# Side-chain changes in a nanobody directed at an NTF2 family protein

The target is a nuclear transport factor 2 (NTF2) family protein from Thermoleophilia, and the sequence used may represent one domain of it.

Target sequence: MGAHLDHIRSYYEALNTGDADLVASHFTDDATHFYTRLGPHRGREIADNAKWGVEVADGQWWMEHGIESGDEAVIEWTMTWRDPKSGEKRLNRGTEWFRLDADGKITEIRAYHHGDPKNPQGDLIGFDHEDRGYTMMKDWKPPR

Starting nanobody (VHH) sequence: EVQLVESGGGLVQAGGSLRLSCVASGIIISKAIMAWYRQPPGNERDWVATIMGPSTVYADSVKGRFTVSRDNAKNTLYLQMNSLEPEDTATYYCWDFFSDIWGQGTLVTVSS

The predicted pose of the binder on its target:
């Protein structure tokens, strides 16, 4: 696993702690996180939003697979969370593209999410996630 | 079941102000990730602003003129629109990330 993927794995581990300072240490002050539908968030906002997601929804991110080349990396992620109103357990899948600077800090994140409200998990049809070793809902043990 | 109902649209002269409301049921606004979008006549929906936890972010075209806020007691999301321009003419929608539900929209017309 290359140095960029090691750093990104550390970033995902930091997200799961809910520690905004630890999350923020992984990216530059003006790093930008782009979303399919949420618009860009910059710098400390990225870390504060992650902390908030853990606090309100027990959010957890799993880095499934990644490839790096030059100053870029792409990963597949699984996210588990609870609906804040109903308490229902949810699972989503997606990809994030990263750019990193010469010091190895993240400068850009582009997040792509499945947007079908009738299939909110976004599992790939005909792809055996479990046999391929992806995180399944049963692997998530939320703190309650 | 999640429902979002926008209101507060209308006809306003350029330079004027308007406040839109999005009353939510079936979600808790203080724990929601929500956005405002707008659809100009004959065009696609454009992102306007997002409120996500402690942060609010805005499209470049509306920064400094539009402000998103919440009233948690009324479970309502607001969009305060100041210094309106004819290009702001659109149907405005609120949207909830977790449910992926849209409101039905409220029309804003800015006359020159």
């Amino acid at each position: 696993m290359g140095a960029h993927l090691d750093h990104i794995r550390s970033y995902y581990e930091a997200l799961n702690t809910g520690d905004a300072d630890l999350v923020a240490s992984h990216f530059t002050d003006d790093a930008t996180h782009f979303y399919t539908r949420l618009g860009p968030h910059r710098g400390r906002e990225i870390a504060d939003n992650a902390k908030w997601g853990v606090e309100v929804a027990d959010g957890q991110w799993w880095m499934e697979h990644g490839i790096e080349s030059g100053d870029e990396a792409v990963i597949e992620w699984t996210m588990t969370w609870r609906d804040p109103k109903s308490g229902e357990k949810r699972l989503n899948r997606g990809t994030e593209w990263f750019r990193l600077d010469a010091d190895g800090k993240i400068t850009e994140i582009r997040a792509y999410h499945h947007g079908d409200p009738k299939n909110p998990q976004g599992d790939l049809i005909g792809f055996d996630h479990e046999d391929r070793g992806y995180t399944m809902m049963k692997d998530w043990k939320p703190p309650r | 079941e999640v429902q979002l109902v926008e209101s507060g649209g209308g006809l306003v002269q350029a330079g004027g102000s308007l406040r839109l409301s999005c009353v939510a049921s079936g979600i808790i606004i203080s724990k929601a990730i929500m956005a405002w979008y707008r659809q100009p006549p004959g065009n696609e929906r454009d992102w306007v602003a997002t409120i996500m936890g402690p942060s609010t972010v805005y499209a470049d075209s509306v920064k400094g003129r539009f402000t998103v806020s919440r009233d948690n007691a009324k479970n309502t999301l607001y969009l305060q629109m100041n210094s309106l321009e004819p290009e702001d003419t659109a149907t405005y929608y609120c949207w909830d990330f977790f449910s992926d539900i849209w409101g039905q929209g409220t029309l804003v017309t800015v006359s020159s």

The site on the target comprises a loop from Tyr35 to His41, a helical surface bearing Glu45, Asp48, Asn49, Trp52 and Val56, and a patch formed by strand residue Trp81 and loop residues Pro84 and Lys85. Numbering is sequential along each chain and follows no antibody scheme.

All structures and effects on binding are computed predictions rather than measurements. Each design is made from, and compared with, the best one so far, termed the template.

## Ile28Thr/Gly53Arg

The predicted affinity of the Ile28Thr/Gly53Arg design comes out far behind that of the starting template. Originally, Ile28 in CDR1 rests against target Lys85, and Gly53 in CDR2 grazes target Trp52. The changed nanobody cannot be placed reliably. Arginine may be too bulky for the glycine's position, but the two changes cannot be separated, and neither is kept.

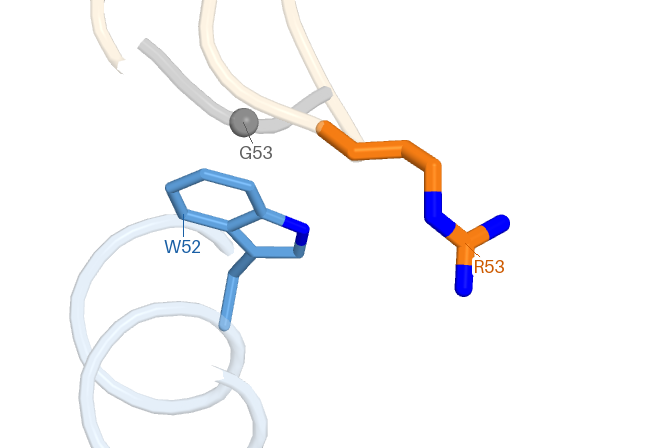
Gly53Arg beside target Trp52, with the old residue in gray, the new in orange and the target in blue. Dashes in these pictures mark polar contacts in a single prediction; a bond that most other predictions lack is treated as absent in the text.

## Met52Thr/Phe98Thr

For this binder, Met52Thr/Phe98Thr is predicted to be roughly neutral. In CDR2, Thr52 keeps methionine's contact with target Asn49 and adds a hydrogen bond to it. In CDR3, Thr98 retains target Trp81 but loses Pro84. These effects may cancel or may both be small, and the template stands.

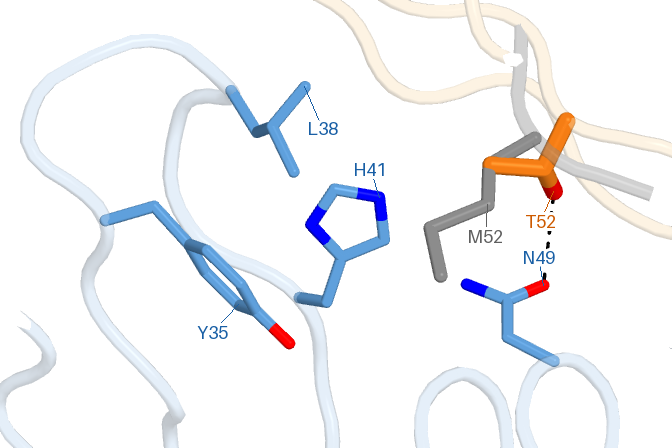
Met52Thr with target Tyr35, Leu38, His41 and Asn49.

## Met52Gln/Pro54Trp

Modelled affinity after Met52Gln/Pro54Trp stands below that of the template. Gln52 hydrogen-bonds to the backbone of target Asn49 and reaches target Trp52, but Trp54 finds no stable partner where proline lay against target Asp48 and Trp52. Binder Ser55 loses target Glu45 and Asn49, while binder Thr50 shifts its hydrogen bond from the target's Leu38 backbone to that of Gly39. This suggests a displaced CDR2, and the pair is dropped.

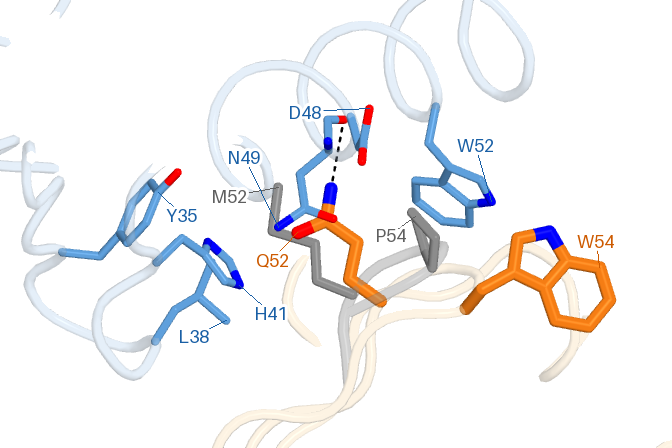
Met52Gln/Pro54Trp with target Tyr35, Leu38, His41, Asp48, Asn49 and Trp52.

## Lys31Phe/Thr50Tyr

With Lys31Phe/Thr50Tyr on the binder, computed affinity decreases, leaving the template in place. Phe31 in CDR1 meets target Val56 and Pro84, as lysine did. Tyr50 in CDR2 gains hydrogen bonds to target His41 and the Gly39 backbone, but gives up threonine's bond to the Leu38 backbone, and framework Trp47 loses its hold on that leucine. The original arrangement around target Leu38 may be worth more than the added bonds.

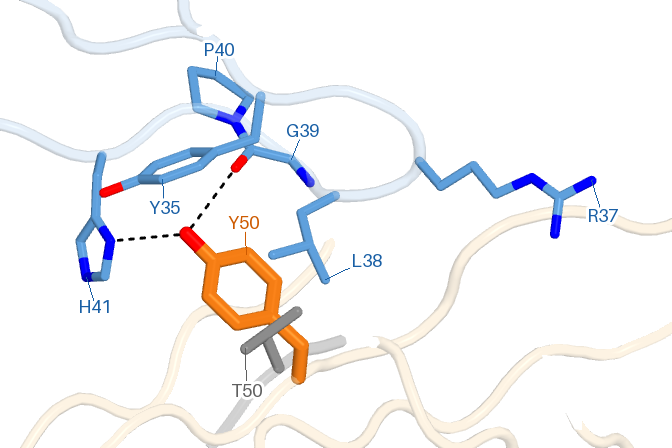
Thr50Tyr with target Tyr35 and Arg37 through His41.

## Ile27Leu/Ser30Trp

Set against the template, Ile27Leu/Ser30Trp comes out about even in predicted affinity. Both CDR1 positions remain peripheral: residue 27 skims target Lys85 before and after, and Trp30 adds only a faint contact with target Val56 to the one serine made with target Trp52. Neither change is retained.

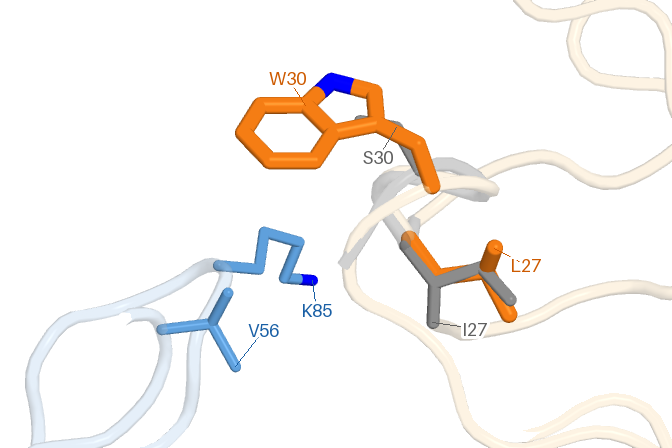
Ile27Leu/Ser30Trp with target Val56 and Lys85.

## Ala32Ser/Phe97Met

Ala32Ser/Phe97Met is predicted to help binding, and this design becomes the template. Residue 32 in CDR1 still only brushes target Trp52, while Met97 in CDR3 takes over phenylalanine's contact with target Leu38. Flexible methionine might fit the leucine better, but the unchanged contacts do not explain the gain or assign it to either change.

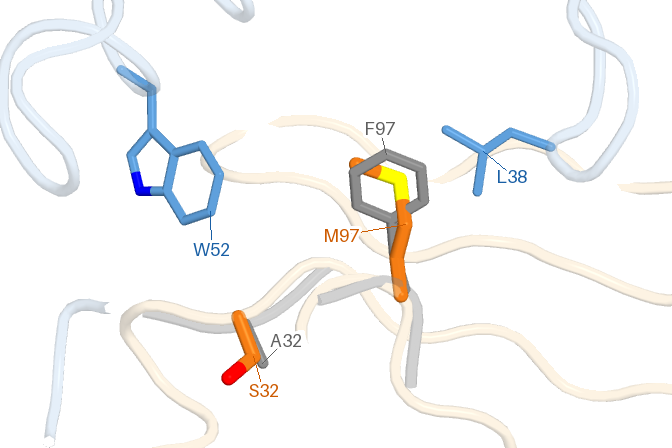
Ala32Ser/Phe97Met with target Leu38 and Trp52.

## Met52Trp/Thr56Ile

Expected affinity after Met52Trp/Thr56Ile stands above that of the template, and both changes are carried forward. Where methionine lay against target Asn49, the indole spans target Tyr35, Leu38, His41, Asn49 and Trp52, bridging loop and helix. Ile56 has no persistent contact, whereas threonine grazed target Glu45. The tryptophan's broader packing is the likelier cause, although it is not tested alone.

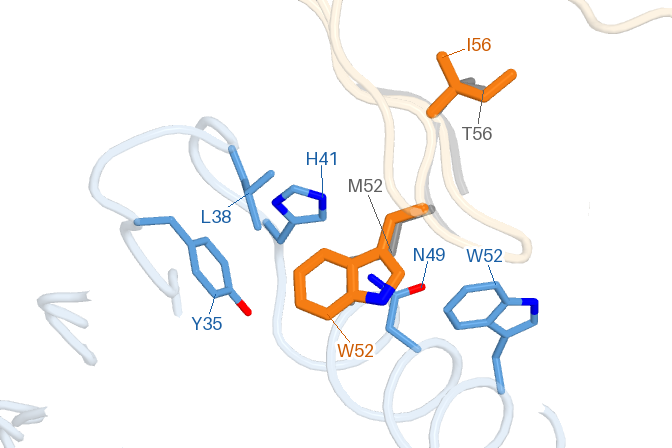
Met52Trp/Thr56Ile with target Tyr35, Leu38, His41, Asn49 and Trp52.

## Ile28Tyr/Phe98Met

With Ile28Tyr/Phe98Met, modelled affinity roughly matches that of the template, which is retained. Tyr28 lies against target Lys85 as isoleucine did, and Met98 keeps target Trp81 while losing Pro84. Phenylalanine's contact with that proline again appears dispensable.

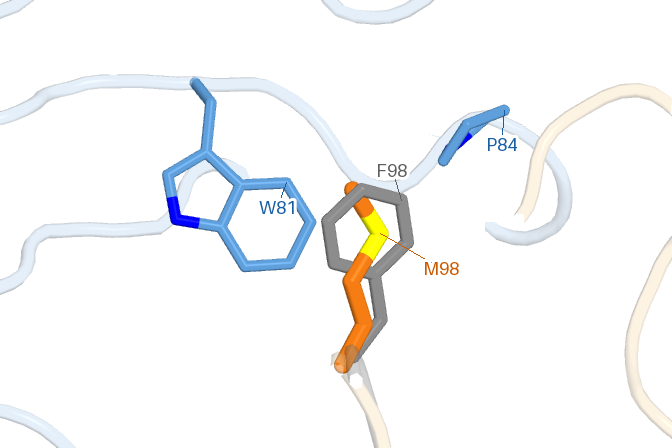
Phe98Met with target Trp81 and Pro84.

## Ser55Asn/Phe98Ser

The computed affinity of Ser55Asn/Phe98Ser comes out ahead, making this design the template. Like serine, Asn55 in CDR2 touches target Glu45 and hydrogen-bonds to Asn49. Ser98 keeps target Trp81 but no longer reaches Pro84. An amide may suit the polar helix face better, but neither residue gains a partner that would account for the improvement.

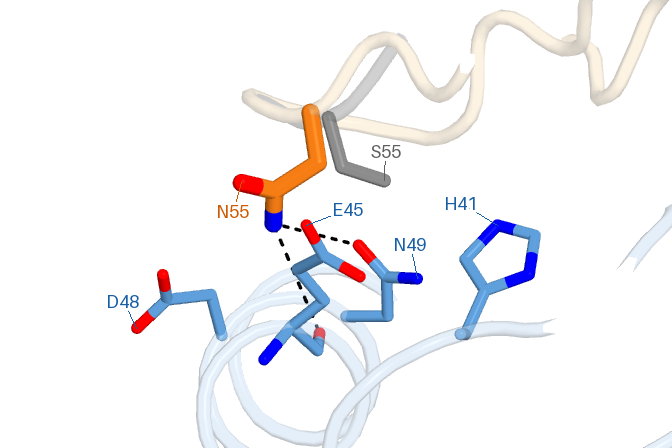
Ser55Asn with target His41, Glu45, Asp48 and Asn49.

## Ile33Val/Val57Leu

Ile33Val/Val57Leu is expected to hinder binding and is not adopted. Val33 in CDR1 preserves isoleucine's contacts with target Leu38 and Trp52. Leu57 in CDR2 keeps target His41 and adds Glu45, while binder Thr50 loses the contact it makes with His41 in the template. The shorter residue 33 may fill its hydrophobic space less well, or the longer residue 57 may crowd its surroundings.

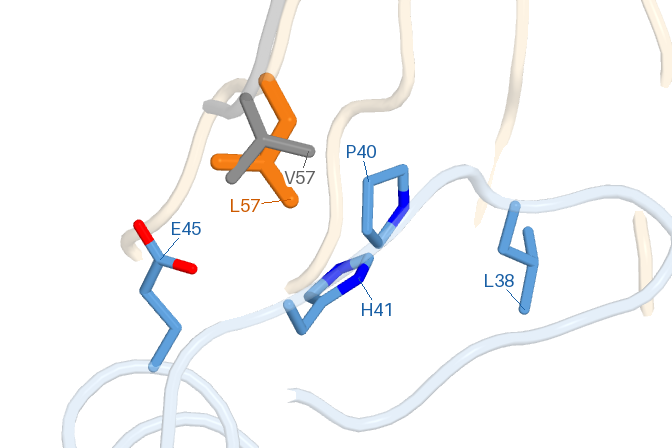
Val57Leu with target Leu38, Pro40, His41 and Glu45.

## Gly26Tyr/Ser32Val

After Gly26Tyr/Ser32Val, predicted affinity stands below that of the template, so both changes are discarded. Before and after, these CDR1 residues make only glancing contact with target Lys85 and Trp52, respectively. The contacts offer no explanation, although larger side chains could alter the loop's conformation.

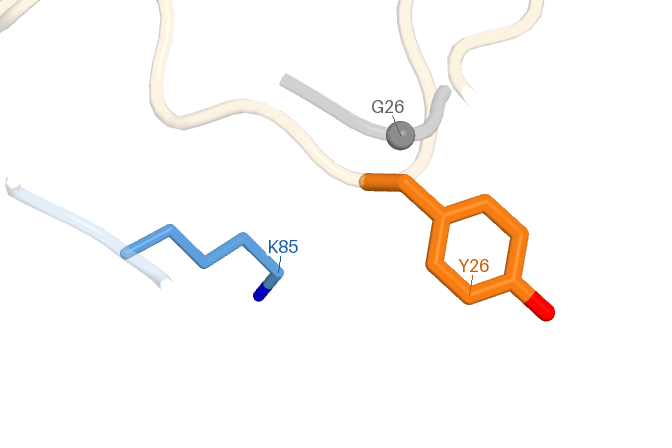
Gly26Tyr with target Lys85.

## Ile28Pro/Thr50Val

With Ile28Pro/Thr50Val, computed affinity decreases sharply, and the template is kept. No dependable binding geometry emerges. Valine resembles threonine in shape but lacks the hydroxyl to bond with the target's Leu38 backbone, while proline, replacing the isoleucine against target Lys85, could distort CDR1. Either may be responsible.

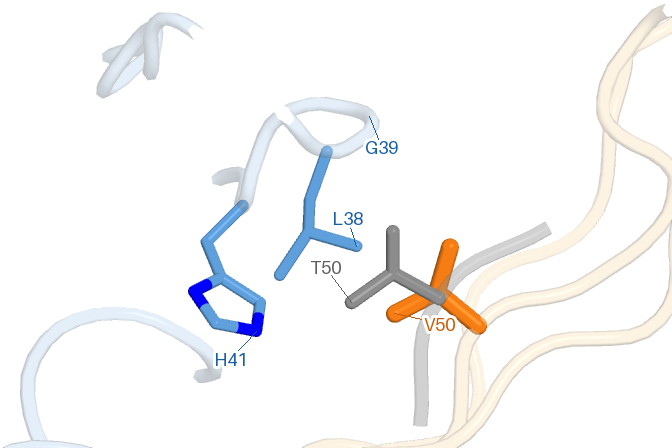
Thr50Val with target Leu38, Gly39 and His41.

## Lys31Ile/Trp52Tyr

Set against the template, Lys31Ile/Trp52Tyr comes out behind in modelled affinity and is set aside. Ile31 retains target Pro84 but loses Val56. Binder Tyr52 still meets target Leu38, Asn49 and Trp52, but its smaller ring misses Tyr35 and His41. New hydrogen bonds, from the binder's Gly26 backbone to target Lys85 and from binder Asn55 to target Asp48, apparently fail to repay the lost packing.

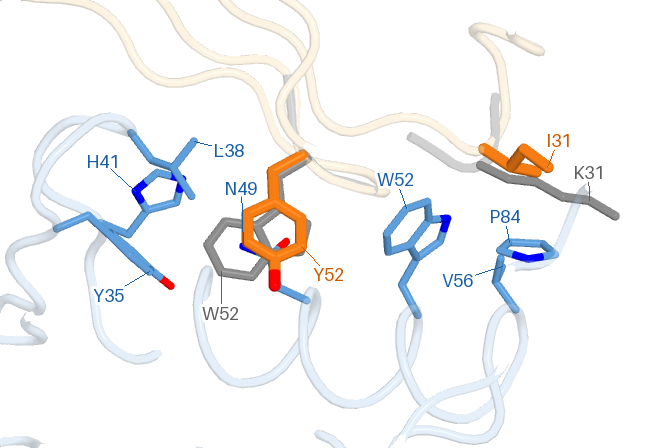
Lys31Ile/Trp52Tyr with target Tyr35, Leu38, His41, Asn49, Trp52, Val56 and Pro84.

## Ser32Leu/Asn55Gln

For this binder, Ser32Leu/Asn55Gln is predicted to hinder binding severely, and the template stands. Leu32 loses serine's light touch on target Trp52. The longer Gln55 stays against target Glu45 but hydrogen-bonds to Asp48 instead of Asn49. Binder Ile27 settles onto target Lys85, while binder Thr50 loses its bond to the target's Leu38 backbone, suggesting a disturbance that spreads across the interface.

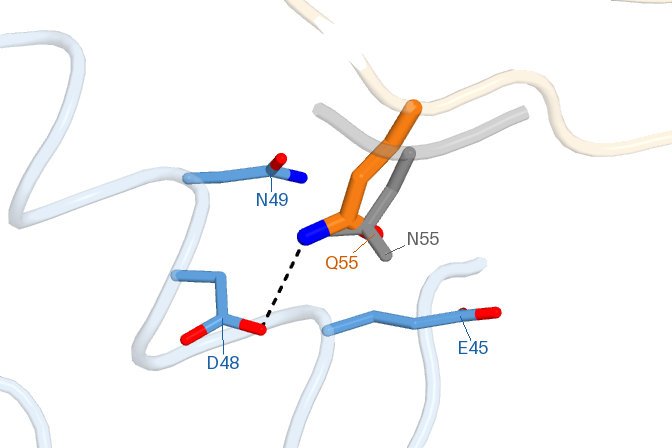
Asn55Gln with target Glu45, Asp48 and Asn49.

## Gly26Pro/Thr50Ile

Expected affinity after Gly26Pro/Thr50Ile stands far below that of the template, and neither change is kept. The complex cannot be modelled with confidence. Isoleucine cannot reproduce threonine's hydrogen bond to the target's Leu38 backbone, a plausible cause, although proline could also strain CDR1 where glycine only skimmed target Lys85.

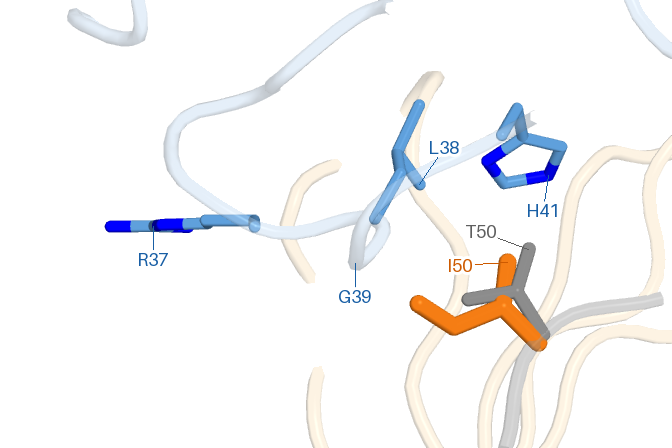
Thr50Ile laid onto the template's pose, with target Arg37, Leu38, Gly39 and His41.

## Ala32Ser/Met52Trp/Ser55Asn/Thr56Ile/Phe97Met/Phe98Ser

The best design combines the three retained pairs of changes. It is predicted to bind far better than the starting nanobody, with a confidently modelled interface.

Final sequence: EVQLVESGGGLVQAGGSLRLSCVASGIIISKSIMAWYRQPPGNERDWVATIWGPNIVYADSVKGRFTVSRDNAKNTLYLQMNSLEPEDTATYYCWDMSSDIWGQGTLVTVSS

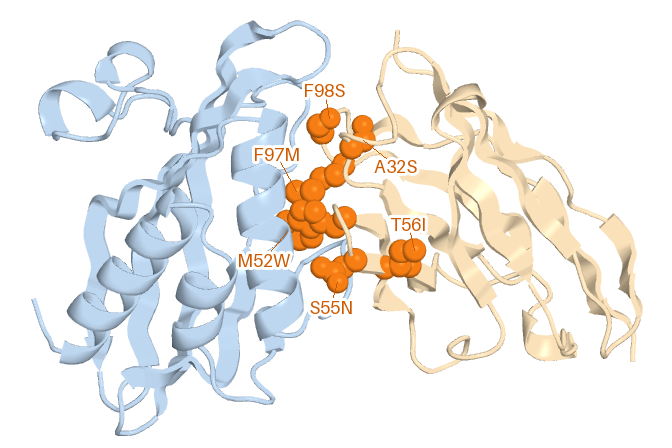
The final complex, with the target pale blue, the binder pale orange and the changed side chains as orange spheres.

The predictions favor a binder that surrounds target Leu38 with hydrophobic side chains, here Ile33, Trp47, Trp52, Trp95 and Met97. The neighbouring target Arg37 takes a salt bridge from binder Asp100 and a backbone hydrogen bond from binder Tyr37, although neither position is varied. In CDR2, the preferred residues are threonine at 50 to bond with the target's Leu38 backbone, a broad aromatic at 52 to bridge loop and helix, and a short polar side chain at 55 to meet target Asn49. Binder position 98 tolerates varied chemistry.

The predictions disfavor designs that replace binder Thr50, Gly26, Lys31, Gly53 or Pro54, enlarge residue 32 beyond serine, or combine a shorter residue 33 with a longer residue 57. Because the changes come in pairs, these assignments are inferences. The most consistent warning concerns the bond from binder Thr50 to the target's Leu38 backbone: every design lacking it is predicted to bind worse, even when new hydrogen bonds form elsewhere.